# Edits to a minibinder against ClpS

The target was the bacterial ATP-dependent Clp protease adapter protein ClpS.

Target sequence: MSTEVLEKRSTSTVRKPAPRYRVLLHNDDFNTMEYVVQTLMKAVAGMTQPQAVNIMMEAHTNGVALVITCALEPAEFYCETLKNHGLSSTIEPDE

Starting binder sequence: DEEEEKEEEAEELGKKLFLVLRMAFRLDRVKRAIEKARKKIAEKSPGSEEAEKIIKIMDEILEVIREEIKFLEEEWKRLKKALEAQ

Predicted starting complex, target first:
């Protein structure tokens, strides 16, 4: 747990870390491997095919995989986008 | 020398990883095709003795495919870990 979470105001402004959220992809047997990969690439800007393949395979082997870590609002958007495409996704605080 | 040997090892692991992924994706396509056909047969011929026999064969094939995909997923995990240790 980071001690920099607390906001302090003394002689200078100390910025606290922005809350971070992990977007998770859960394994499901409904969608094909190919569809999951293509959907991840469409949903997450800048995601390459090798990255999407690794995320899909990790979800298959471990039951869950990290898609991206970001601020709450983008995380909610990514999660809802993945759900709207039929994938199983959740978000959780990054500690 | 040692550095050249490490590079050759990493390249070989990468080739194996690619083959494992290719096989997994291909088996997944076959699994989906069989699942789609199974659903269609069940919907069009409910209660048919012939349909039930075909579905049973499809389920046996699906089980083998699922087991092989699981094996390939474990191989992917092993190869990826070995590649990261390079």
């Amino acid at each position: 747990m980071s001690t920099e979470v607390l906001e302090k105001r003394s002689t200078s402004t100390v910025r606290k870390p922005a809350p971070r959220y992990r977007v998770l992809l859960h394994n499901d047997d409904f969608n094909t491997m190919e569809y999951v990969v293509q959907t991840l690439m469409k949903a997450v800007a800048g995601m390459t095919q090798p990255q999407a393949v690794n995320i899909m395979m990790e979800a298959h082997t471990n039951g869950v995989a990290l898609v991206i870590t970001c601020a709450l609002e983008p995380a909610e958007f990514y999660c809802e986008t993945l759900k709207n495409h039929g994938l199983s996704s959740t978000i959780e605080p990054d500690e | 020398d040692e550095e050249e040997e490490k590079e050759e090892e990493a390249e070989e692991l990468g080739k194996k990883l690619f083959l494992v992924l290719r096989m997994a994706f291909r088996l997944d396509r076959v699994k989906r095709a069989i699942e789609k056909a199974r659903k269609k047969i069940a919907e069009k011929s409910p209660g048919s003795e012939e349909a039930e026999k075909i579905i049973k064969i499809m389920d046996e094939i699906l089980e083998v495919i699922r087991e092989e995909i699981k094996f390939l997923e474990e191989e992917w995990k092993r190869l990826k870990k070995a590649l990261e240790a390079q």

Every structure and every effect on binding described here was predicted by computation, and none was measured.

1. For the K77L variant, predicted binding deteriorated sharply. Lys77, on the binder's second helix, had made a hydrogen bond to target Asn62, which a leucine side chain cannot do. The variant could not be placed reliably on the target, so blaming that bond was only an inference. The starting design remained the incumbent, the best design so far.

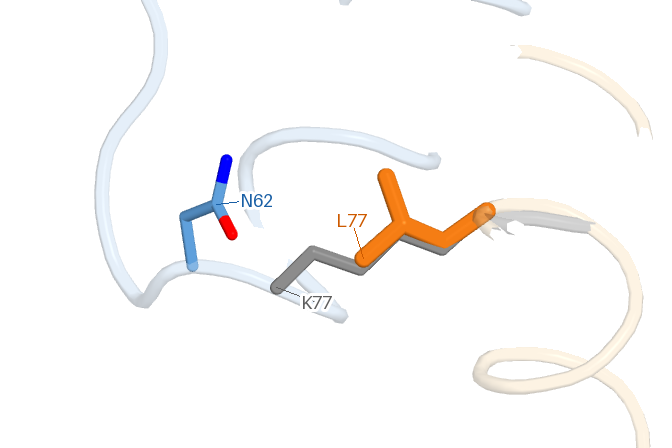
K77L laid onto the earlier design's pose near target Asn62, with the old side chain gray, the new one orange and the target blue. Dashes in these pictures mark polar contacts in a single prediction; some don't hold up in repeat predictions, and the text doesn't count them.

2. Next came D28T+R29K, and predicted binding became far worse. On the binder's first helix, Asp28 had rested against target Met33 and hydrogen-bonded to its backbone, while binder Arg29 had formed a salt bridge with target Glu34. No dependable model of the complex emerged. These polar contacts may have needed a particular geometry, but neither edit could be blamed alone, and both were dropped.

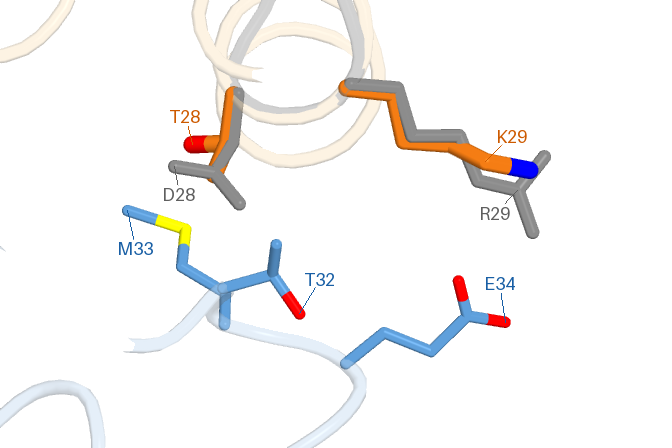
D28T+R29K laid onto the earlier design's pose, with target Thr32, Met33 and Glu34.

3. In the presence of R32M, modelled binding appeared enhanced. Binder Arg32 had leaned on target Thr32, whereas methionine lay along more of that target loop, meeting Phe30, Asn31 and Thr32. A flexible, uncharged side chain plausibly suited this surface better. Elsewhere, binder Trp76 reached target Val53, while contacts with target Met57, Glu58 and Thr61 fell away. This variant became the incumbent.

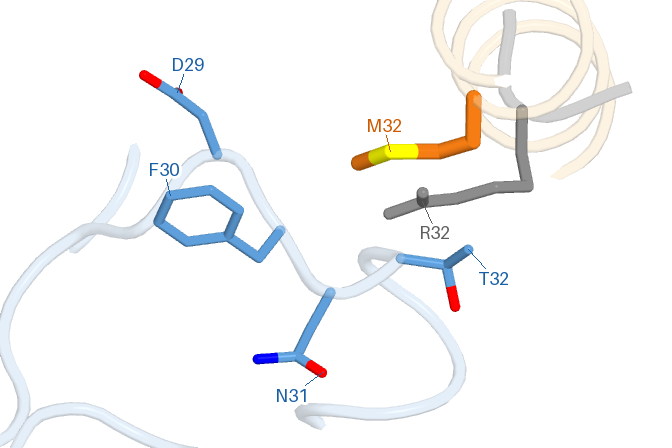
R32M beside target Asp29, Phe30, Asn31 and Thr32.

4. For the F25M variant, binding was predicted to weaken. Binder Phe25 had sat against target Met33, Glu34 and Met56, and methionine met the same residues, so the contacts did not explain the decline. Perhaps a flat, rigid phenyl ring filled this space better than a flexible chain. Phenylalanine stayed.

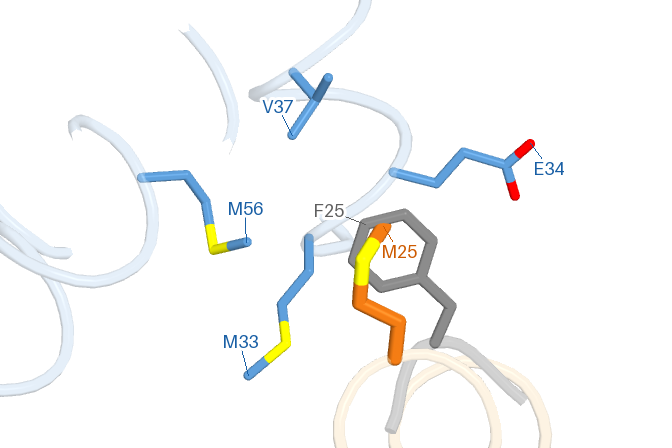
F25M among target Met33, Glu34, Val37 and Met56.

5. The next edit was E73Q, and computed binding worsened. Binder Glu73 had touched target Met57 and His60 and hydrogen-bonded to the histidine. Glutamine kept both neighbours but lost the bond. The neutral amide apparently gave up a useful polar interaction and offered nothing in exchange, so the incumbent stood.

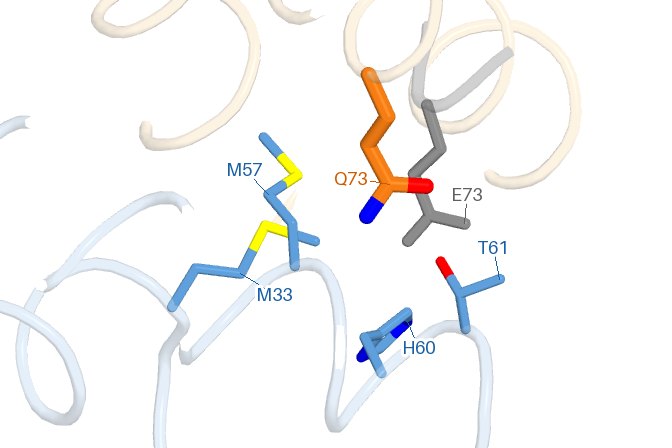
E73Q with target Met33, Met57, His60 and Thr61.

6. With E35K present, predicted binding appeared stronger. Binder Glu35 had had no lasting contact with the target, whereas lysine hydrogen-bonded to the backbone of target Asp29. Binder Met32 meanwhile slipped off target Asn31. The gain may have come as much from removing a negative charge near that aspartate as from the new bond. E35K was carried forward alongside R32M.

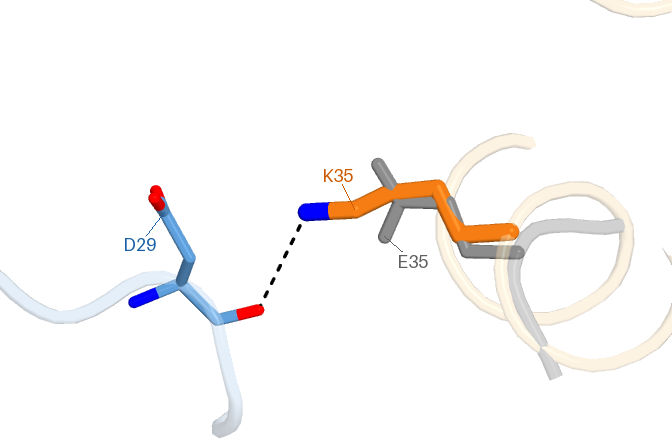
E35K beside target Asp29.

7. For the F25K+D28N variant, expected binding fell steeply, and its position on the target was uncertain. Binder Phe25 had covered target Met33, Glu34 and Met56, and binder Asp28 had bonded to the backbone of that Met33. A charge among methionines could be costly, and asparagine is generally a weaker hydrogen-bond acceptor than aspartate. Either edit might have been responsible, and neither was kept.

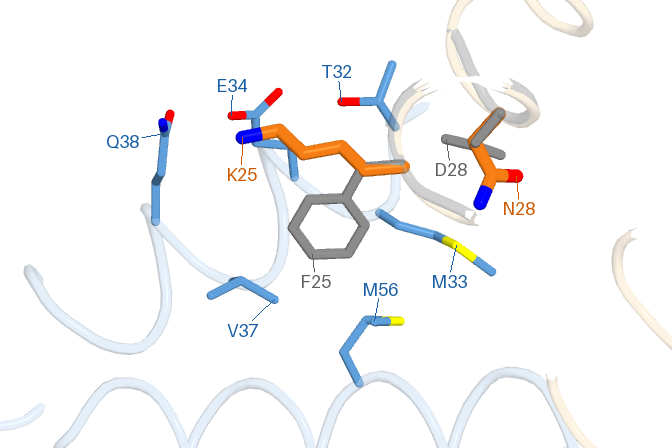
F25K+D28N laid onto the earlier design's pose, with target residues including Met33, Glu34, Val37 and Met56.

8. W76Y followed, and predicted binding held about level. Binder Trp76 had lain across target Val53, Asn54 and Met57. Tyrosine kept the valine and methionine but not the asparagine, and contacts elsewhere with target Met56 and Thr61 also disappeared. In this setting a smaller aromatic ring seemed enough to cover the hydrophobic surface. The incumbent kept its tryptophan.

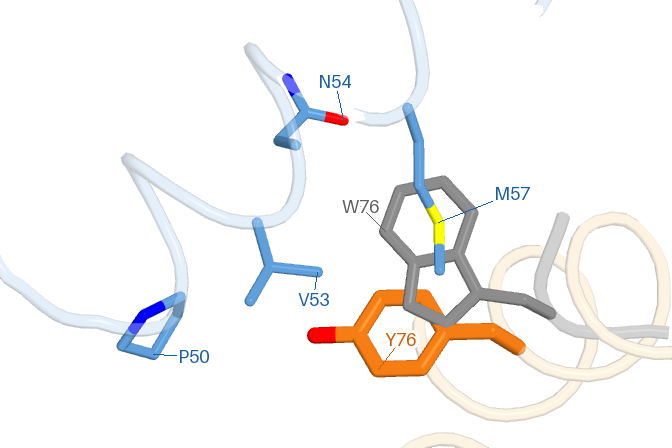
W76Y with target Pro50, Val53, Asn54 and Met57.

9. In the presence of E73Q+W76H, modelled binding appeared greatly diminished. Binder position 73 lost its hold on target His60, and binder position 76 lost target Val53 and Asn54, leaving both new side chains touching only target Met57. E73Q had already been unfavorable alone. The larger drop suggested that histidine, smaller and more polar than tryptophan, added a cost in this combination. The pair was discarded.

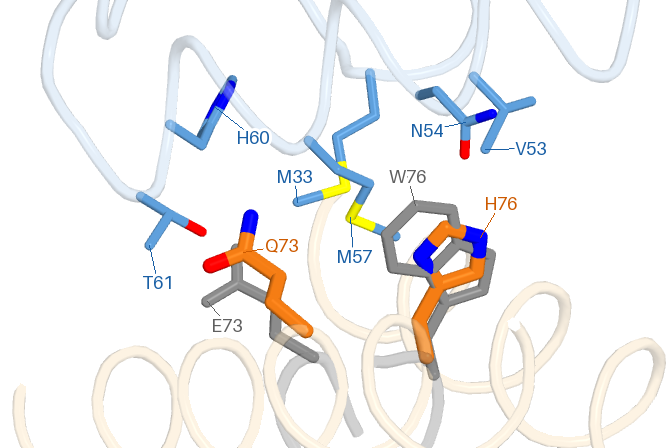
E73Q+W76H with target residues including Val53, Asn54, Met57 and His60.

10. For the F25W variant, computed binding deteriorated severely. Like the binder's phenylalanine, tryptophan met target Met33 and Glu34, but it exchanged target Met56 for Val37. That modest shift hardly explained so large a loss. Taken with F25M, it suggested a site sensitive to shape, where a bulkier ring fitted poorly. Binder Phe25 was retained.

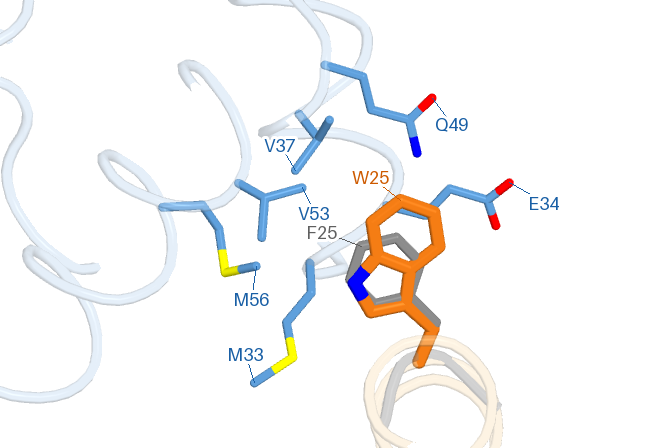
F25W among target Met33, Glu34, Val37, Gln49, Val53 and Met56.

11. The next pair was A24V+I69F, and predicted binding worsened. Binder Ala24 had only grazed target Met33, and binder Ile69 had brushed target Met33 and His60. Valine now reached target Met57, and phenylalanine settled against target Met33. Despite some further gains, binder Phe25, Lys35 and Trp76 lost their links to target Met56, Asp29 and Asn54, respectively. The added bulk may have unsettled the surrounding interface, and the incumbent was unchanged.

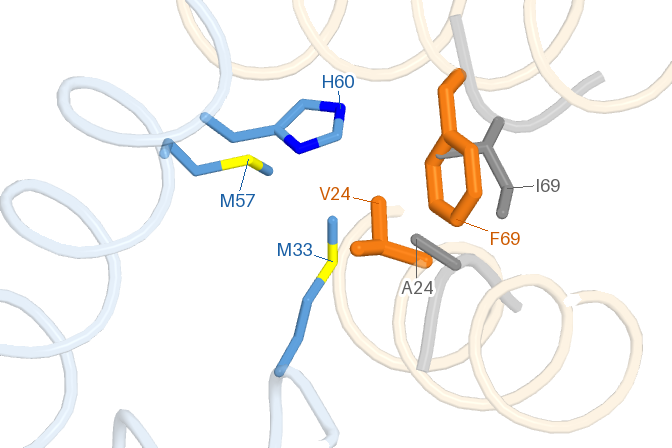
A24V+I69F with target Met33, Met57 and His60.

12. With F25Q+R29A in place, expected binding appeared much weaker. Glutamine kept target Met33 but lost Glu34 and Met56. Binder Arg29 had been only lightly touching target Glu34 in the incumbent, and alanine found no steady partner. Loss of the phenyl ring was a reasonable suspect given the earlier single edits, although this variant could not separate the two changes. Both were rejected.

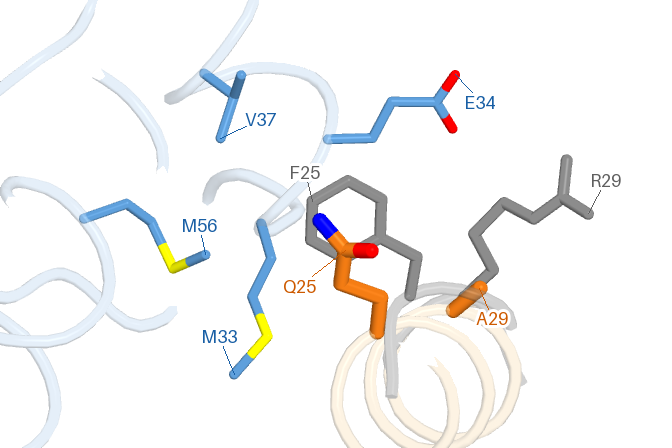
F25Q+R29A with target Met33, Glu34, Val37 and Met56.

13. For the K31H+K35Y variant, predicted binding persisted essentially unchanged. Binder position 31 made no stable target contact before or after. Tyrosine gave up the lysine's hydrogen bond to target Asp29, while binder Met32 regained target Asn31. That bond therefore looked dispensable here, consistent with E35K having helped partly by removing an acid. Neither edit was adopted.

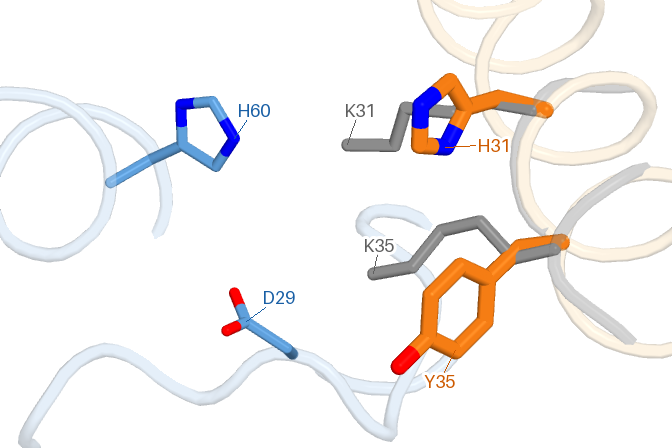
K31H+K35Y with target Asp29 and His60.

14. Then came K35R, and modelled binding held roughly steady. Arginine preserved the hydrogen bond to the backbone of target Asp29 and also lay against that residue. The two long, positive side chains seemed interchangeable beside this loop, and the incumbent kept Lys35.

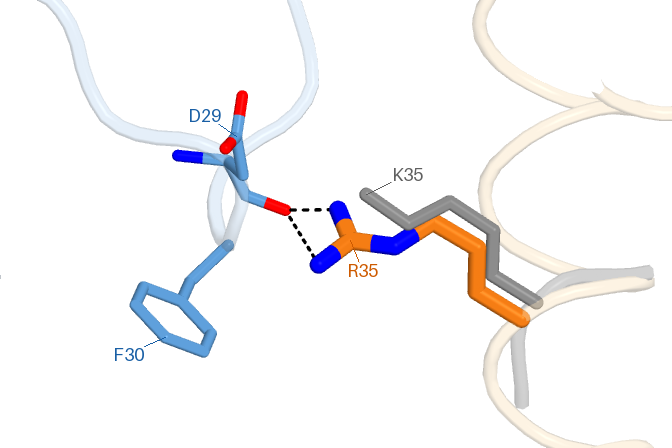
K35R beside target Asp29 and Phe30.

15. In the presence of A24M+E73F, computed binding appeared enhanced. Where alanine had skimmed target Met33, binder Met24 reached target Met57. Binder Phe73 abandoned the glutamate's bond to target His60 and covered target Val53 and Met57. Unlike glutamine, it offered hydrophobic surface in exchange, which plausibly helped, although neither edit was tested alone. The neighbours shifted too: binder Leu21 gained target Gln49, binder Phe25 traded target Met56 for Val37, and binder Trp76 left target Met57. Binder Lys35 replaced its backbone bond to target Asp29 with a salt bridge. This variant became the incumbent.

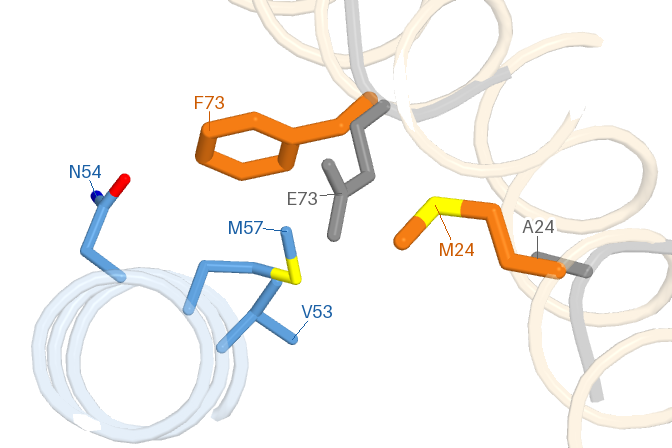
A24M+E73F with the old binder laid onto the new pose, beside target Val53, Asn54 and Met57.

16. For the M23K+W76Y variant, binding was predicted to decline. Binder position 23 had no persistent target contact with either side chain. Binder Trp76 by now spanned target Pro50, Val53 and Asn54, of which tyrosine retained only Val53. W76Y had been tolerated earlier, so the larger ring may have mattered more in the rearranged interface, though an indirect cost of M23K was also possible. The incumbent stood.

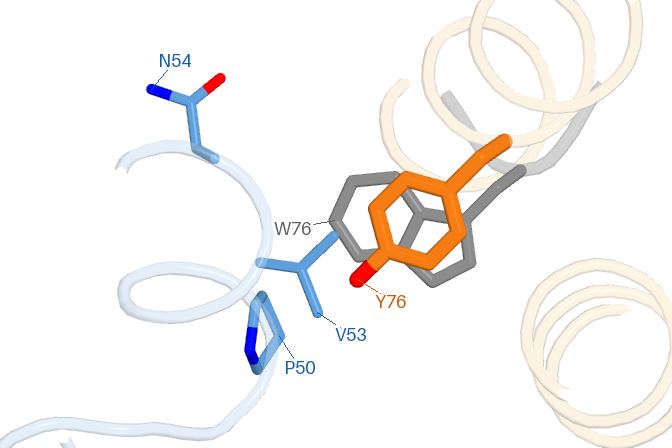
The W76Y edit with target Pro50, Val53 and Asn54.

17. K35L+W76Y came next, and predicted binding worsened. Leucine lost the salt bridge from binder Lys35 to target Asp29 and made no steady contact of its own. Tyrosine again kept target Val53 while losing Pro50 and Asn54. The repetition pointed toward a need for tryptophan's broad ring, but the missing charge pair could also have contributed. Neither edit was carried forward.

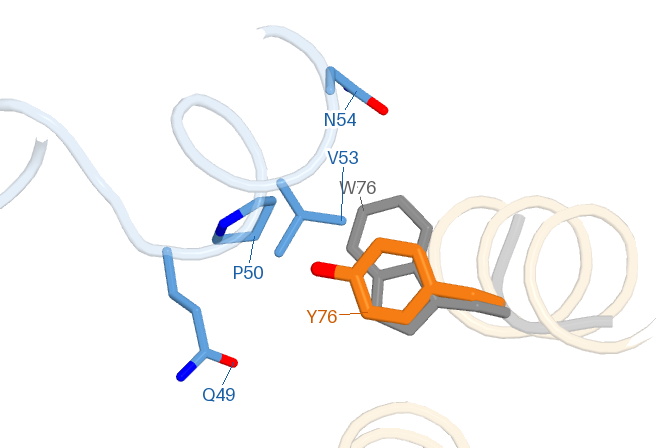
The W76Y edit with target Gln49, Pro50, Val53 and Asn54.

18. With I69R present, modelled binding appeared drastically reduced. Binder Ile69 had nestled against target Met33, and arginine still touched it. Elsewhere, binder Leu21 lost target Gln49, binder Phe25 lost target Val37, and the salt bridge to target Asp29 broke. A long, charged side chain at this hydrophobic spot probably disturbed the wider fit. Isoleucine stayed.

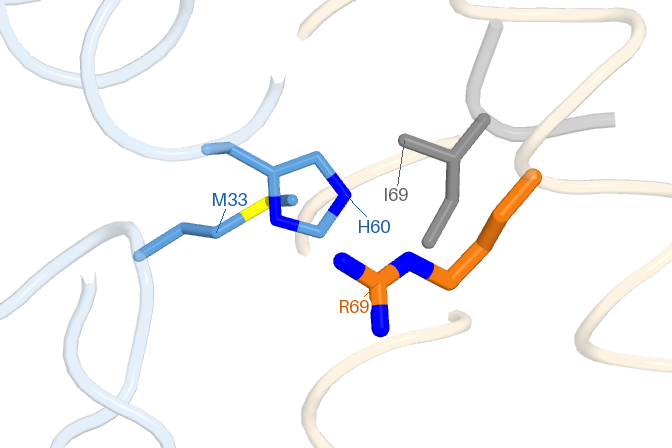
I69R beside target Met33 and His60.

The best design overall was variant 15, which carried A24M+R32M+E35K+E73F. It was predicted to bind far better than the starting design, and its interface was modelled with confidence.

Final binder sequence: DEEEEKEEEAEELGKKLFLVLRMMFRLDRVKMAIKKARKKIAEKSPGSEEAEKIIKIMDEILEVIREEIKFLFEEWKRLKKALEAQ

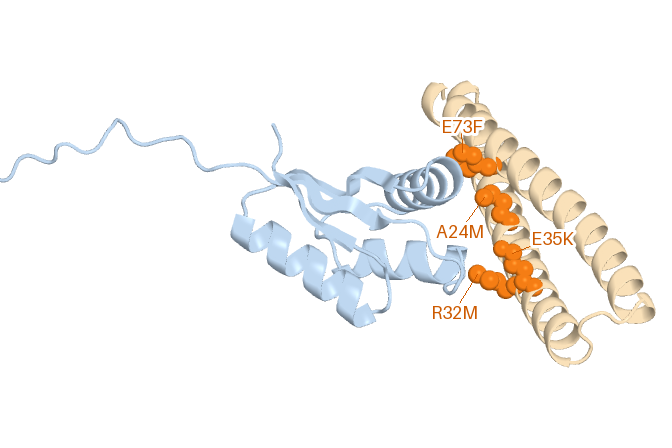
The whole final complex, with the target pale blue, the binder pale orange and the side chains that differ from the start as orange spheres.

The predictions favored a binder that laid well-fitted hydrophobic side chains over target Met33, Val37, Val53 and Met57. Binder position 25 called for phenylalanine, with both methionine and tryptophan faring worse. Binder Met24 and Phe73 were favored as a pair over target Met57, while binder Leu21 sat against target Gln49 and Val53, and binder Ile69 against target Met33. Tryptophan was the safest choice at binder position 76, where tyrosine had matched it only in the earlier interface.

Around that core, the predictions favored methionine over arginine at binder position 32, and lysine or arginine over glutamate at position 35, near target Asp29. They also supported keeping binder Asp28 for the backbone of target Met33 and binder Arg29 for target Glu34, although neither was edited alone. The changes to avoid in the binder were arginine at position 69, glutamine at 73 and, on the evidence of paired edits, polar residues at 25 or histidine at 76. Leucine in place of binder Lys77 was also strongly disfavored in the starting design, so added hydrophobicity did not help everywhere.